A binder for this site on an SRPBCC domain-containing protein from Actinomycetes has to cover a chemically mixed surface. Strands and loops present methionines, prolines and other greasy side chains, while a neighbouring helix adds glutamines and acidic residues. Burying the greasy parts is generally favorable, but a polar group stripped of its water needs a new partner.

The target sequence: MSSKGYDYSITRTLDAPVDKVWNAWTKNDEYGKWAHAEEVELDVRPGGEWRSVMVIPGGARVPLTGTYTEVVPKERLVLGMNVPGSDEPALMAADFVAEGNKTKITLSQTFDTAEDRDQAEQGSNMLLDGLTAYLAEN

The starting design, a helical minibinder of 64 residues: SNLLKFYYYFLKAFFAGIFSPSLRNLVKEFEEREYKDEEEKEEALLKILERFVEEYLKAREKSR

In silico complex, binder last:
């Protein structure tokens, strides 16, 4: 790992058992409901491909693709997202720790600039807010 | 709306490196500008997002 990255790490305790949290991240019929994605297709295995479509208000469509670089069931998921014009995928790590009937999740990423790191951290906090709400209702 | 802010943060964080100088200038102006109210700010944000998507799709097409 580069020693010159700008990273963030966000930890939340989710009021759901780890199996439920893992399913929310890995099941085709769950992920998009909280991650704001449509046409979700997930091949959750090391090197497996994922794809989805982000639909902006007004109807613009943003097809996203990537791979899973690490998959340790109910413990760790690392998603890589393809960035046009780049040979390097953008990586996000999700770590899951079972704590009885609750789950401690940690999201982390590293960026080349503090500005990009700060932008991504804002987005990830909002993503976790959505996950929290989803788990409370499902 | 929070969803518009999510799209803004997401697209900017991951794809700003592919944006044209003119779009980067529009983003800077958007972030520095004072808005009369939230409705005016959200209208400006939607226009920025449309530009994000246009440039993302163009870059994606070139990468294929």
């Amino acid at each position: 790992m580069s020693s010159k990255g700008y990273d963030y790490s966000i930890t939340r305790t989710l009021d759901a058992p780890v199996d439920k949290v893992w399913n929310a991240w890995t099941k085709n019929d769950e992920y998009g409901k909280w991650a704001h994605a449509e046409e979700v297709e997930l091949d959750v295995r090391p090197g497996g491909e994922w794809r989805s479509v982000m639909v902006i208000p007004g109807g613009a469509r943003v097809p996203l693709t990537g791979t899973y670089t690490e998959v340790v069931p109910k413990e760790r998921l690392v998603l890589g997202m393809n960035v046009p014009g780049s040979d390097e995928p953008a990586l996000m790590a999700a770590d899951f720790v079972a704590e009885g009937n609750k789950t401690k999740i940690t999201l982390s990423q590293t960026f080349d600039t503090a500005e990009d790191r700060d932008q991504a951290e804002q987005g990830s906090n909002m993503l976790l807010d959505g996950l929290t709400a989803y788990l409370a209702e499902n | 709306s929070n969803l518009l802010k999510f799209y803004y943060y997401f697209l900017k964080a991951f794809f700003a490196g592919i944006f044209s100088p003119s779009l980067r200038n529009l983003v800077k102006e958007f972030e520095e500008r004072e808005y009369k109210d939230e409705e005016e700010k959200e209208e400006a944000l939607l226009k920025i997002l449309e530009r994000f998507v246009e440039e993302y799709l163009k870059a994606r097409e070139k990468s294929r």

The binder meets the target with its first and third helices. Each trial edits the running best, initially this starting design. All structures and binding effects here are computed, and it would take experiments to confirm them.

## Trial 1: F14L/L49K/Y56V

The binder's F14 sits against target M81, A90, Q109 and F111, and its L49 against target I56. Its Y56 touches target V62 and P84 and hydrogen-bonds to the P63 backbone. What happens when both rings become smaller aliphatic groups and the leucine becomes lysine?

Result: The variant is far less likely to bind, by the model, and has no reliable placement on the target. Lost packing and a charge beside a greasy patch are plausible causes, though the edits cannot be separated.

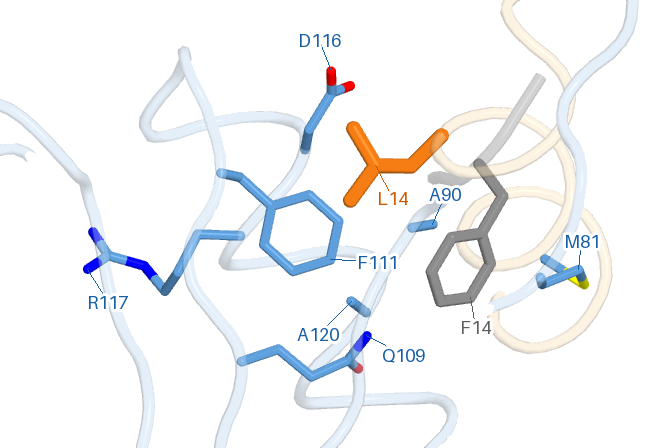
F14L is overlaid on the earlier pose, with the old side chain gray, the new one orange and target residues, including M81, Q109 and F111, blue. In every panel, a dashed line is a polar contact in that particular model; the text goes by what most predictions agree on, which may be fewer bonds.

## Trial 2: A13H

The binder's A13 rests on target Q119 and A120. How does a histidine ring compare with its methyl group?

Result: This is expected to be a far weaker binder. The histidine reaches target F111, but binder K5 and Y9 lose target M126, and binder F14 loses target Q109. The extra bulk probably pries the first helix away.

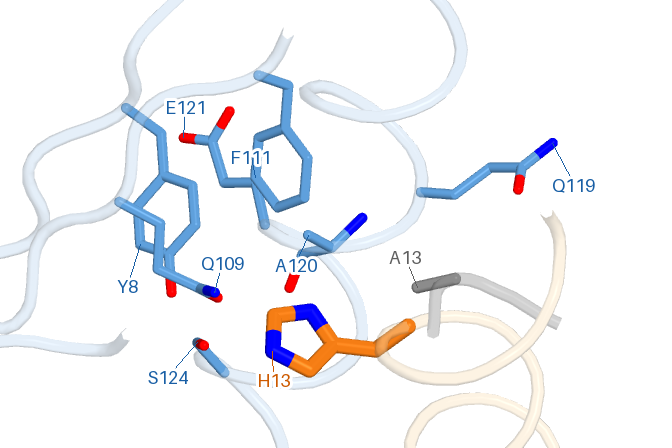
A13H is shown with target F111, Q119 and A120.

## Trial 3: R60I

On the third helix, binder R60 leans on target P63. What does an uncharged isoleucine do here?

Result: Binding is about as likely as before, by the model. The isoleucine and binder A59 meet target P84, while binder S63 loses its hydrogen bond to target G85, perhaps an even trade.

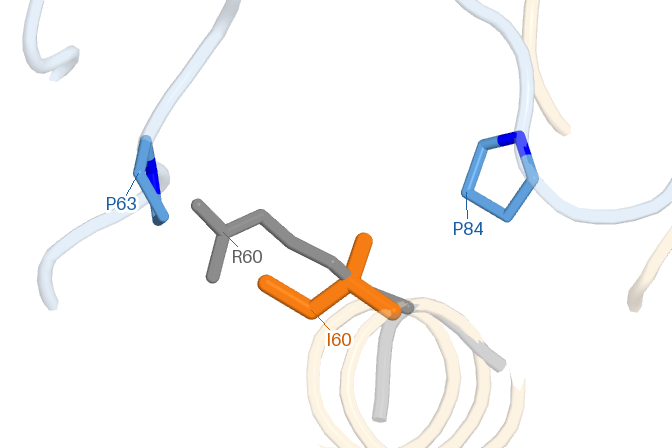
R60I appears beside target P63 and P84.

## Trial 4: L3Q

Binder L3 touches target H36. Does a polar glutamine change matters?

Result: The expected binding strength is about the same. Glutamine still touches target H36, as binder Y7 now does, so this contact seems not to require leucine.

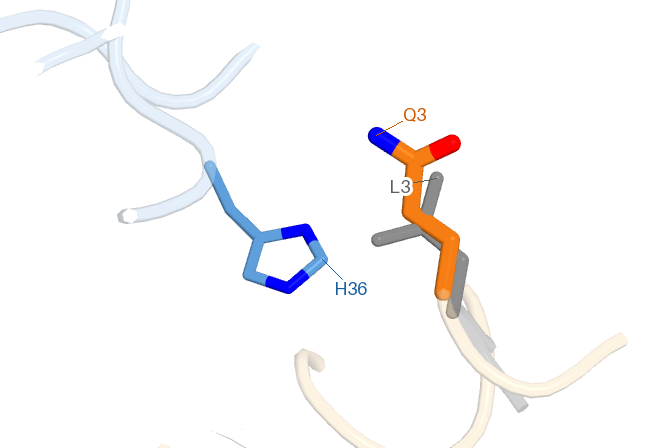
L3Q is drawn with target H36.

## Trial 5: Y7W/Y8R/F10W

Binder Y7 lies on target M54, I56 and P57 and hydrogen-bonds to the V55 backbone. Binder Y8 grazes target Q119, and binder F10 covers target M54, L64 and M81. How do two tryptophans and an arginine fare?

Result: By the model, binding becomes far less likely. The binder shifts: its W7 finds no lasting contact, its R8 only brushes target G123, and its W10 lands on target A35 and H36. The larger rings may not fit the original arrangement, but no edit is isolated.

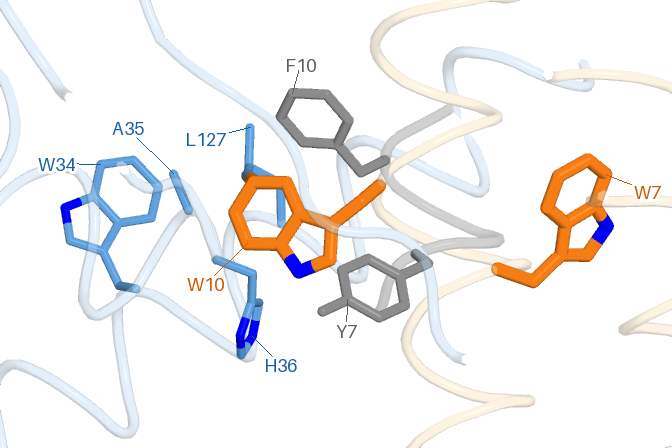
F10W and Y7W are shown near target W34, A35, H36 and L127, with the old binder overlaid on the new pose.

## Trial 6: K12V

Binder K12 forms a salt bridge with target E115 and lies along Q119. What if it becomes a short, neutral valine?

Result: A weaker binder is expected. Valine makes no consistent contact, and other contacts along the first helix rearrange. Losing lysine's charge and reach is the likely cost.

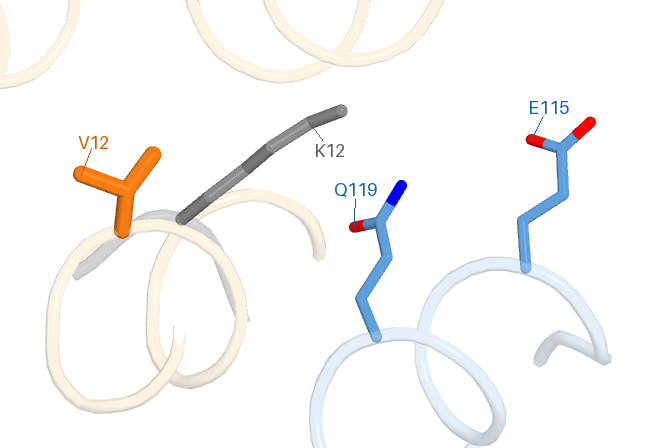
K12V is shown with target E115 and Q119.

## Trial 7: V53M

Binder V53 sits on target A60 and V62. How does the longer methionine suit this strand?

Result: The design is far less likely to bind, by the model. Methionine keeps both partners, while binder L57 loses target P63. Crowding is possible, but the contacts hardly explain so large a drop.

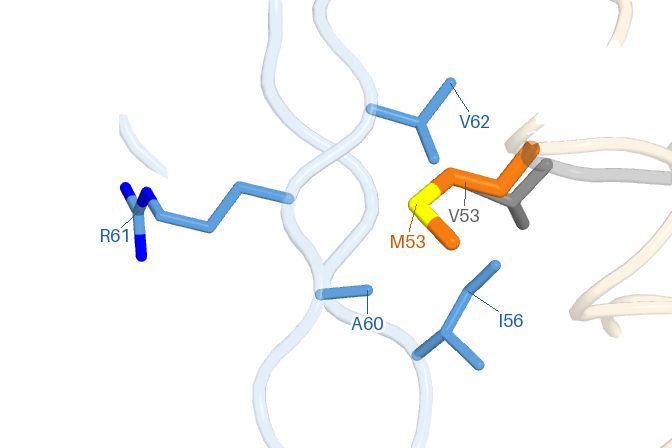
V53M appears among target I56, A60, R61 and V62.

## Trial 8: F14H

The running best is still the starting design, whose F14 touches target M81, A90, Q109 and F111. What does a smaller, polar ring do there?

Result: This is expected to be a stronger binder, and it becomes the running best. Histidine stays against target M81 and F111 and hydrogen-bonds to Q109. Binder Y9, L11 and Y56 also gain packing on target G123, M54 and P63, respectively. The likely advantage is a flat ring that also satisfies a polar group in greasy surroundings.

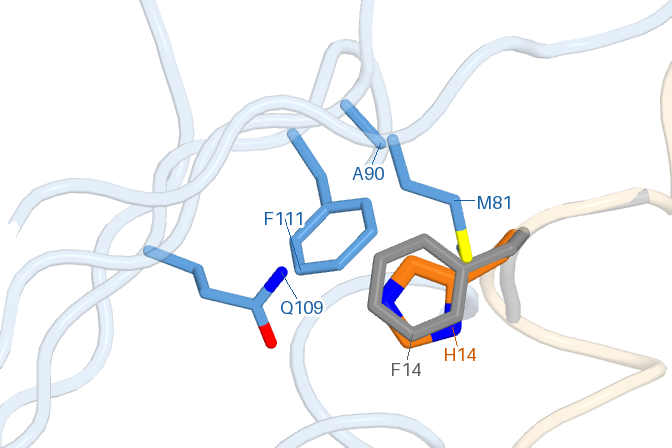
F14H is drawn with target M81, A90, Q109 and F111.

## Trial 9: R60Y

With F14H carried forward, binder R60 still touches target P63. What comes of offering that proline a tyrosine?

Result: The likelihood of binding is about unchanged, by the model. Tyrosine keeps the contact, and binder S63 loses its bond to target G85, suggesting that neither the arginine nor that bond is decisive.

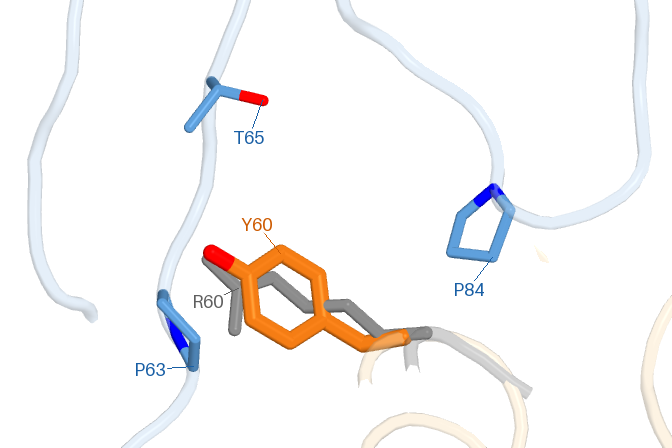
R60Y is shown with target P63, T65 and P84.

## Trial 10: V53L/L57E/R60I

Binder V53 touches target A60 and V62, while binder L57 and R60 both touch target P63. What follows from changing this whole stretch of the third helix?

Result: The combination is expected to be a weaker binder. Binder L53 keeps valine's partners and I60 moves to target P84, but binder E57 merely skims target R61. Since R60I alone is neutral in trial 3, suspicion falls on added bulk at 53 or lost packing at 57.

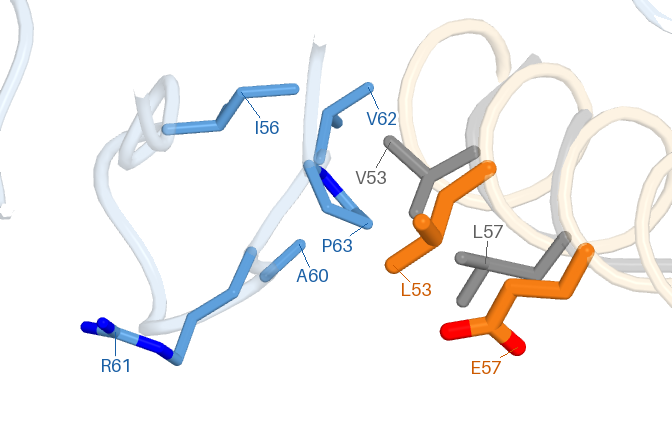
V53L and L57E appear with target A60, R61, V62 and P63.

## Trial 11: Y9H

Binder Y9 spreads over target Q119, Q122, G123 and M126. How does histidine compare?

Result: It leaves the design about equally likely to bind, by the model. Histidine touches only the two glutamines, but hydrogen-bonds to target Q119, which may offset the smaller footprint.

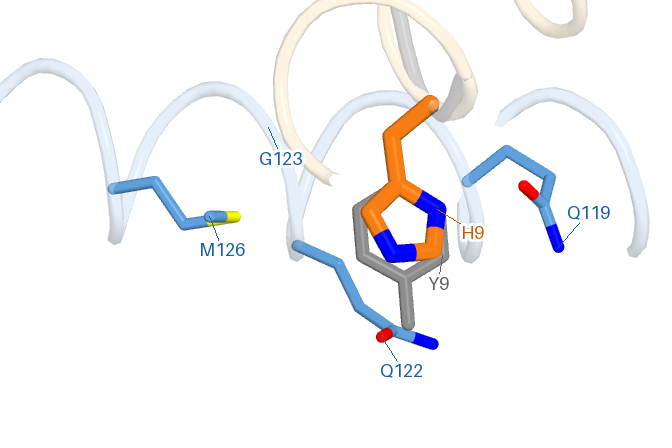
Y9H is drawn with target Q119, Q122, G123 and M126.

## Trial 12: S63D

Near the binder's end, S63 hydrogen-bonds to the backbone of target G85. What difference does aspartate make?

Result: Neither a stronger nor a weaker binder is expected. The bond persists and a contact with target P84 appears, apparently adding little.

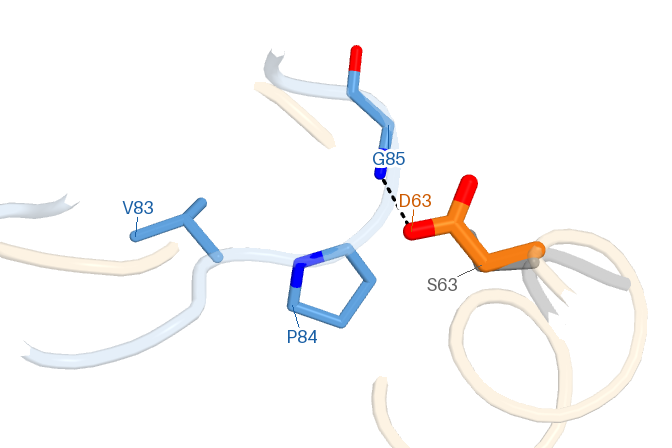
S63D is shown beside target V83, P84 and G85.

## Trial 13: I18L

Binder I18 just reaches target P84. Does moving the side chain's branch point matter?

Result: By the model, the chance of binding holds about steady. Leucine sits more fully against the proline, but this contact is probably peripheral.

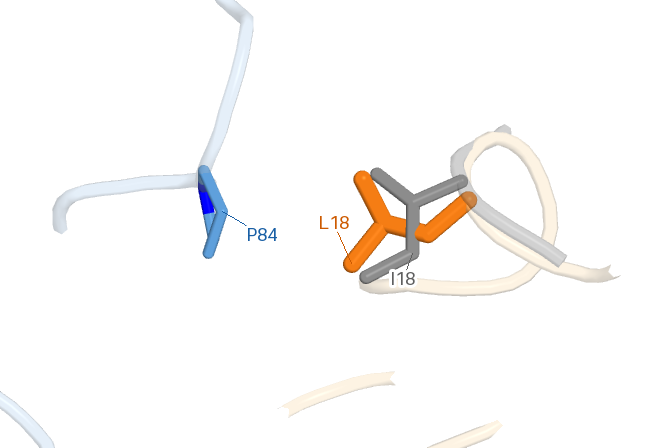
I18L appears with target P84.

## Trial 14: L4E

Binder L4 rests on target P57. What is the effect of a negative charge here?

Result: The variant is expected to bind about as strongly. Glutamate keeps the contact, possibly through its methylenes with the charge left in water. Target I56 swaps binder L49 for V53 as a partner.

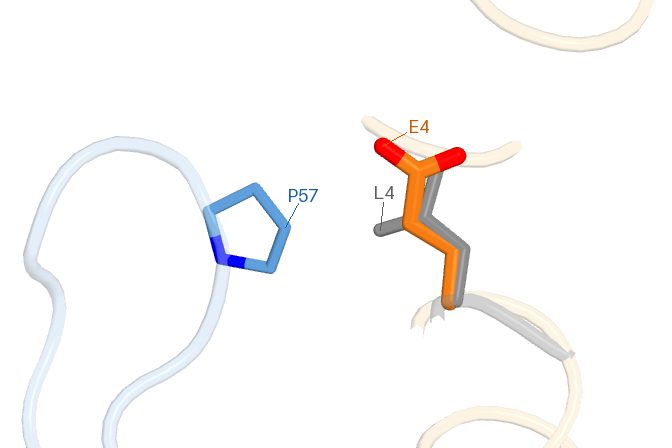
L4E is drawn beside target P57.

## Trial 15: Y7Q/Y9H/A13G

The running best still carries only F14H. Its Y7 covers target M54, I56 and P57 and bonds to the V55 backbone, its Y9 spans target Q119, Q122, G123 and M126, and its A13 meets target Q119 and A120. What happens when all three shrink?

Result: The design is more likely to bind, by the model, and becomes the running best. Binder Q7 retains target M54, I56 and the backbone bond, binder H9 hydrogen-bonds to both glutamines, and G13 makes only glancing contacts. Elsewhere, binder L3, V53 and Y56 gain target P57, I56 and L64, respectively, while binder N2 loses target M126. Smaller side chains may let the helices settle better. Y9H alone is neutral, so the gain presumably needs at least one of the other edits.

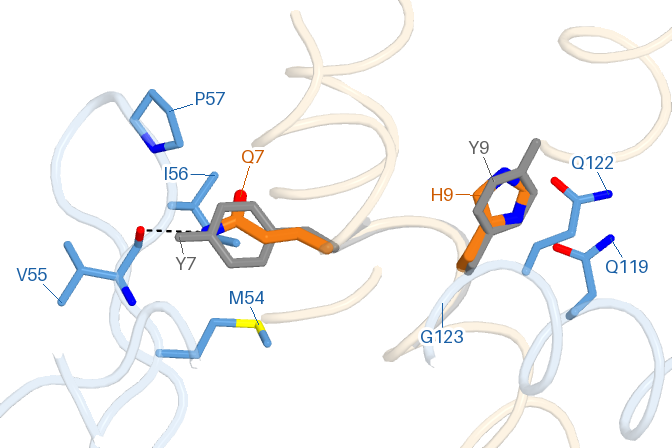
Y9H and Y7Q are shown with target M54, V55, I56, Q119 and Q122.

## Trial 16: A16S

Binder A16 lightly brushes target D116. What does adding a hydroxyl do?

Result: Expected binding strength stays about level, so the edit is not kept. Serine hydrogen-bonds to target D116, perhaps only replacing bonds to water.

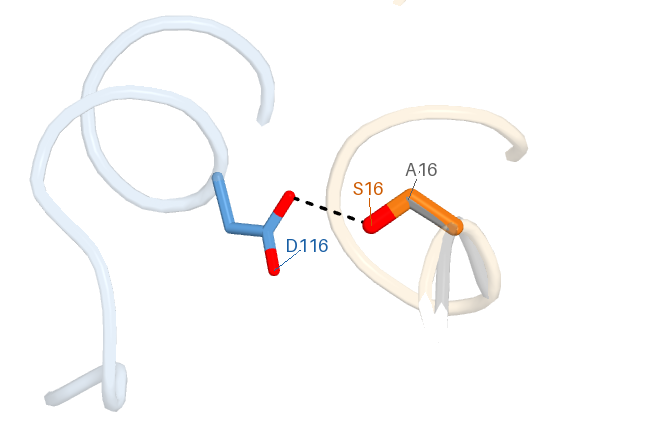
A16S appears beside target D116.

## The overall best

The best design carries Y7Q/Y9H/A13G/F14H and is expected to be a far stronger binder than the start, with a confidently predicted interface.

Its sequence: SNLLKFQYHFLKGHFAGIFSPSLRNLVKEFEEREYKDEEEKEEALLKILERFVEEYLKAREKSR

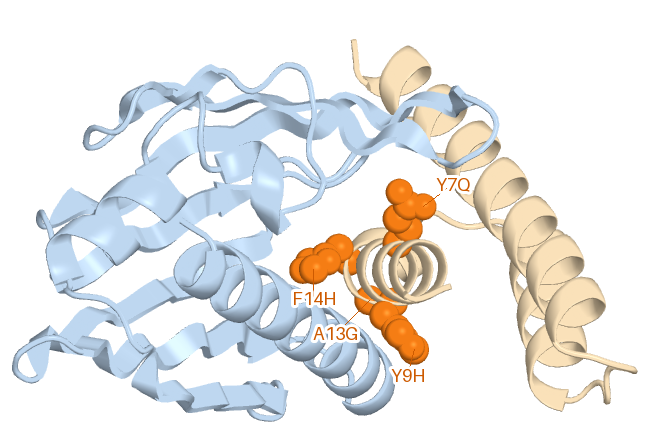
The final complex shows the target in pale blue and the binder in pale orange, with side chains that differ from the start as orange spheres.

## What this target wants

The predictions favor a hydrophobic core with well-placed polar partners. On the binder's first helix, F6 covers target H36, M126 and L127, while binder F10 and F15 cover the patch around target L64 and M81. The clearest single gain is histidine at binder position 14, which packs while bonding to target Q109. Lysine is favored at 12, opposite target E115, and glutamine at 7, histidine at 9 and glycine at 13 are favored as a set.

On the binder's third helix, the predictions favor keeping a compact valine at 53. Its Y56 and L57 cover the region around target P63, though neither is tested alone. Binder positions 3, 4, 16, 18, 60 and 63 tolerate the substitutions tried, and extra contacts there bring no clear predicted gain.

The edits to avoid, by the model, are a bulky residue at binder position 13, a longer one at 53 and loss of the lysine at 12. On the less direct evidence of combined edits, tryptophans at 7 and 10 and aliphatic replacements for the rings at 14 and 56 are also disfavored.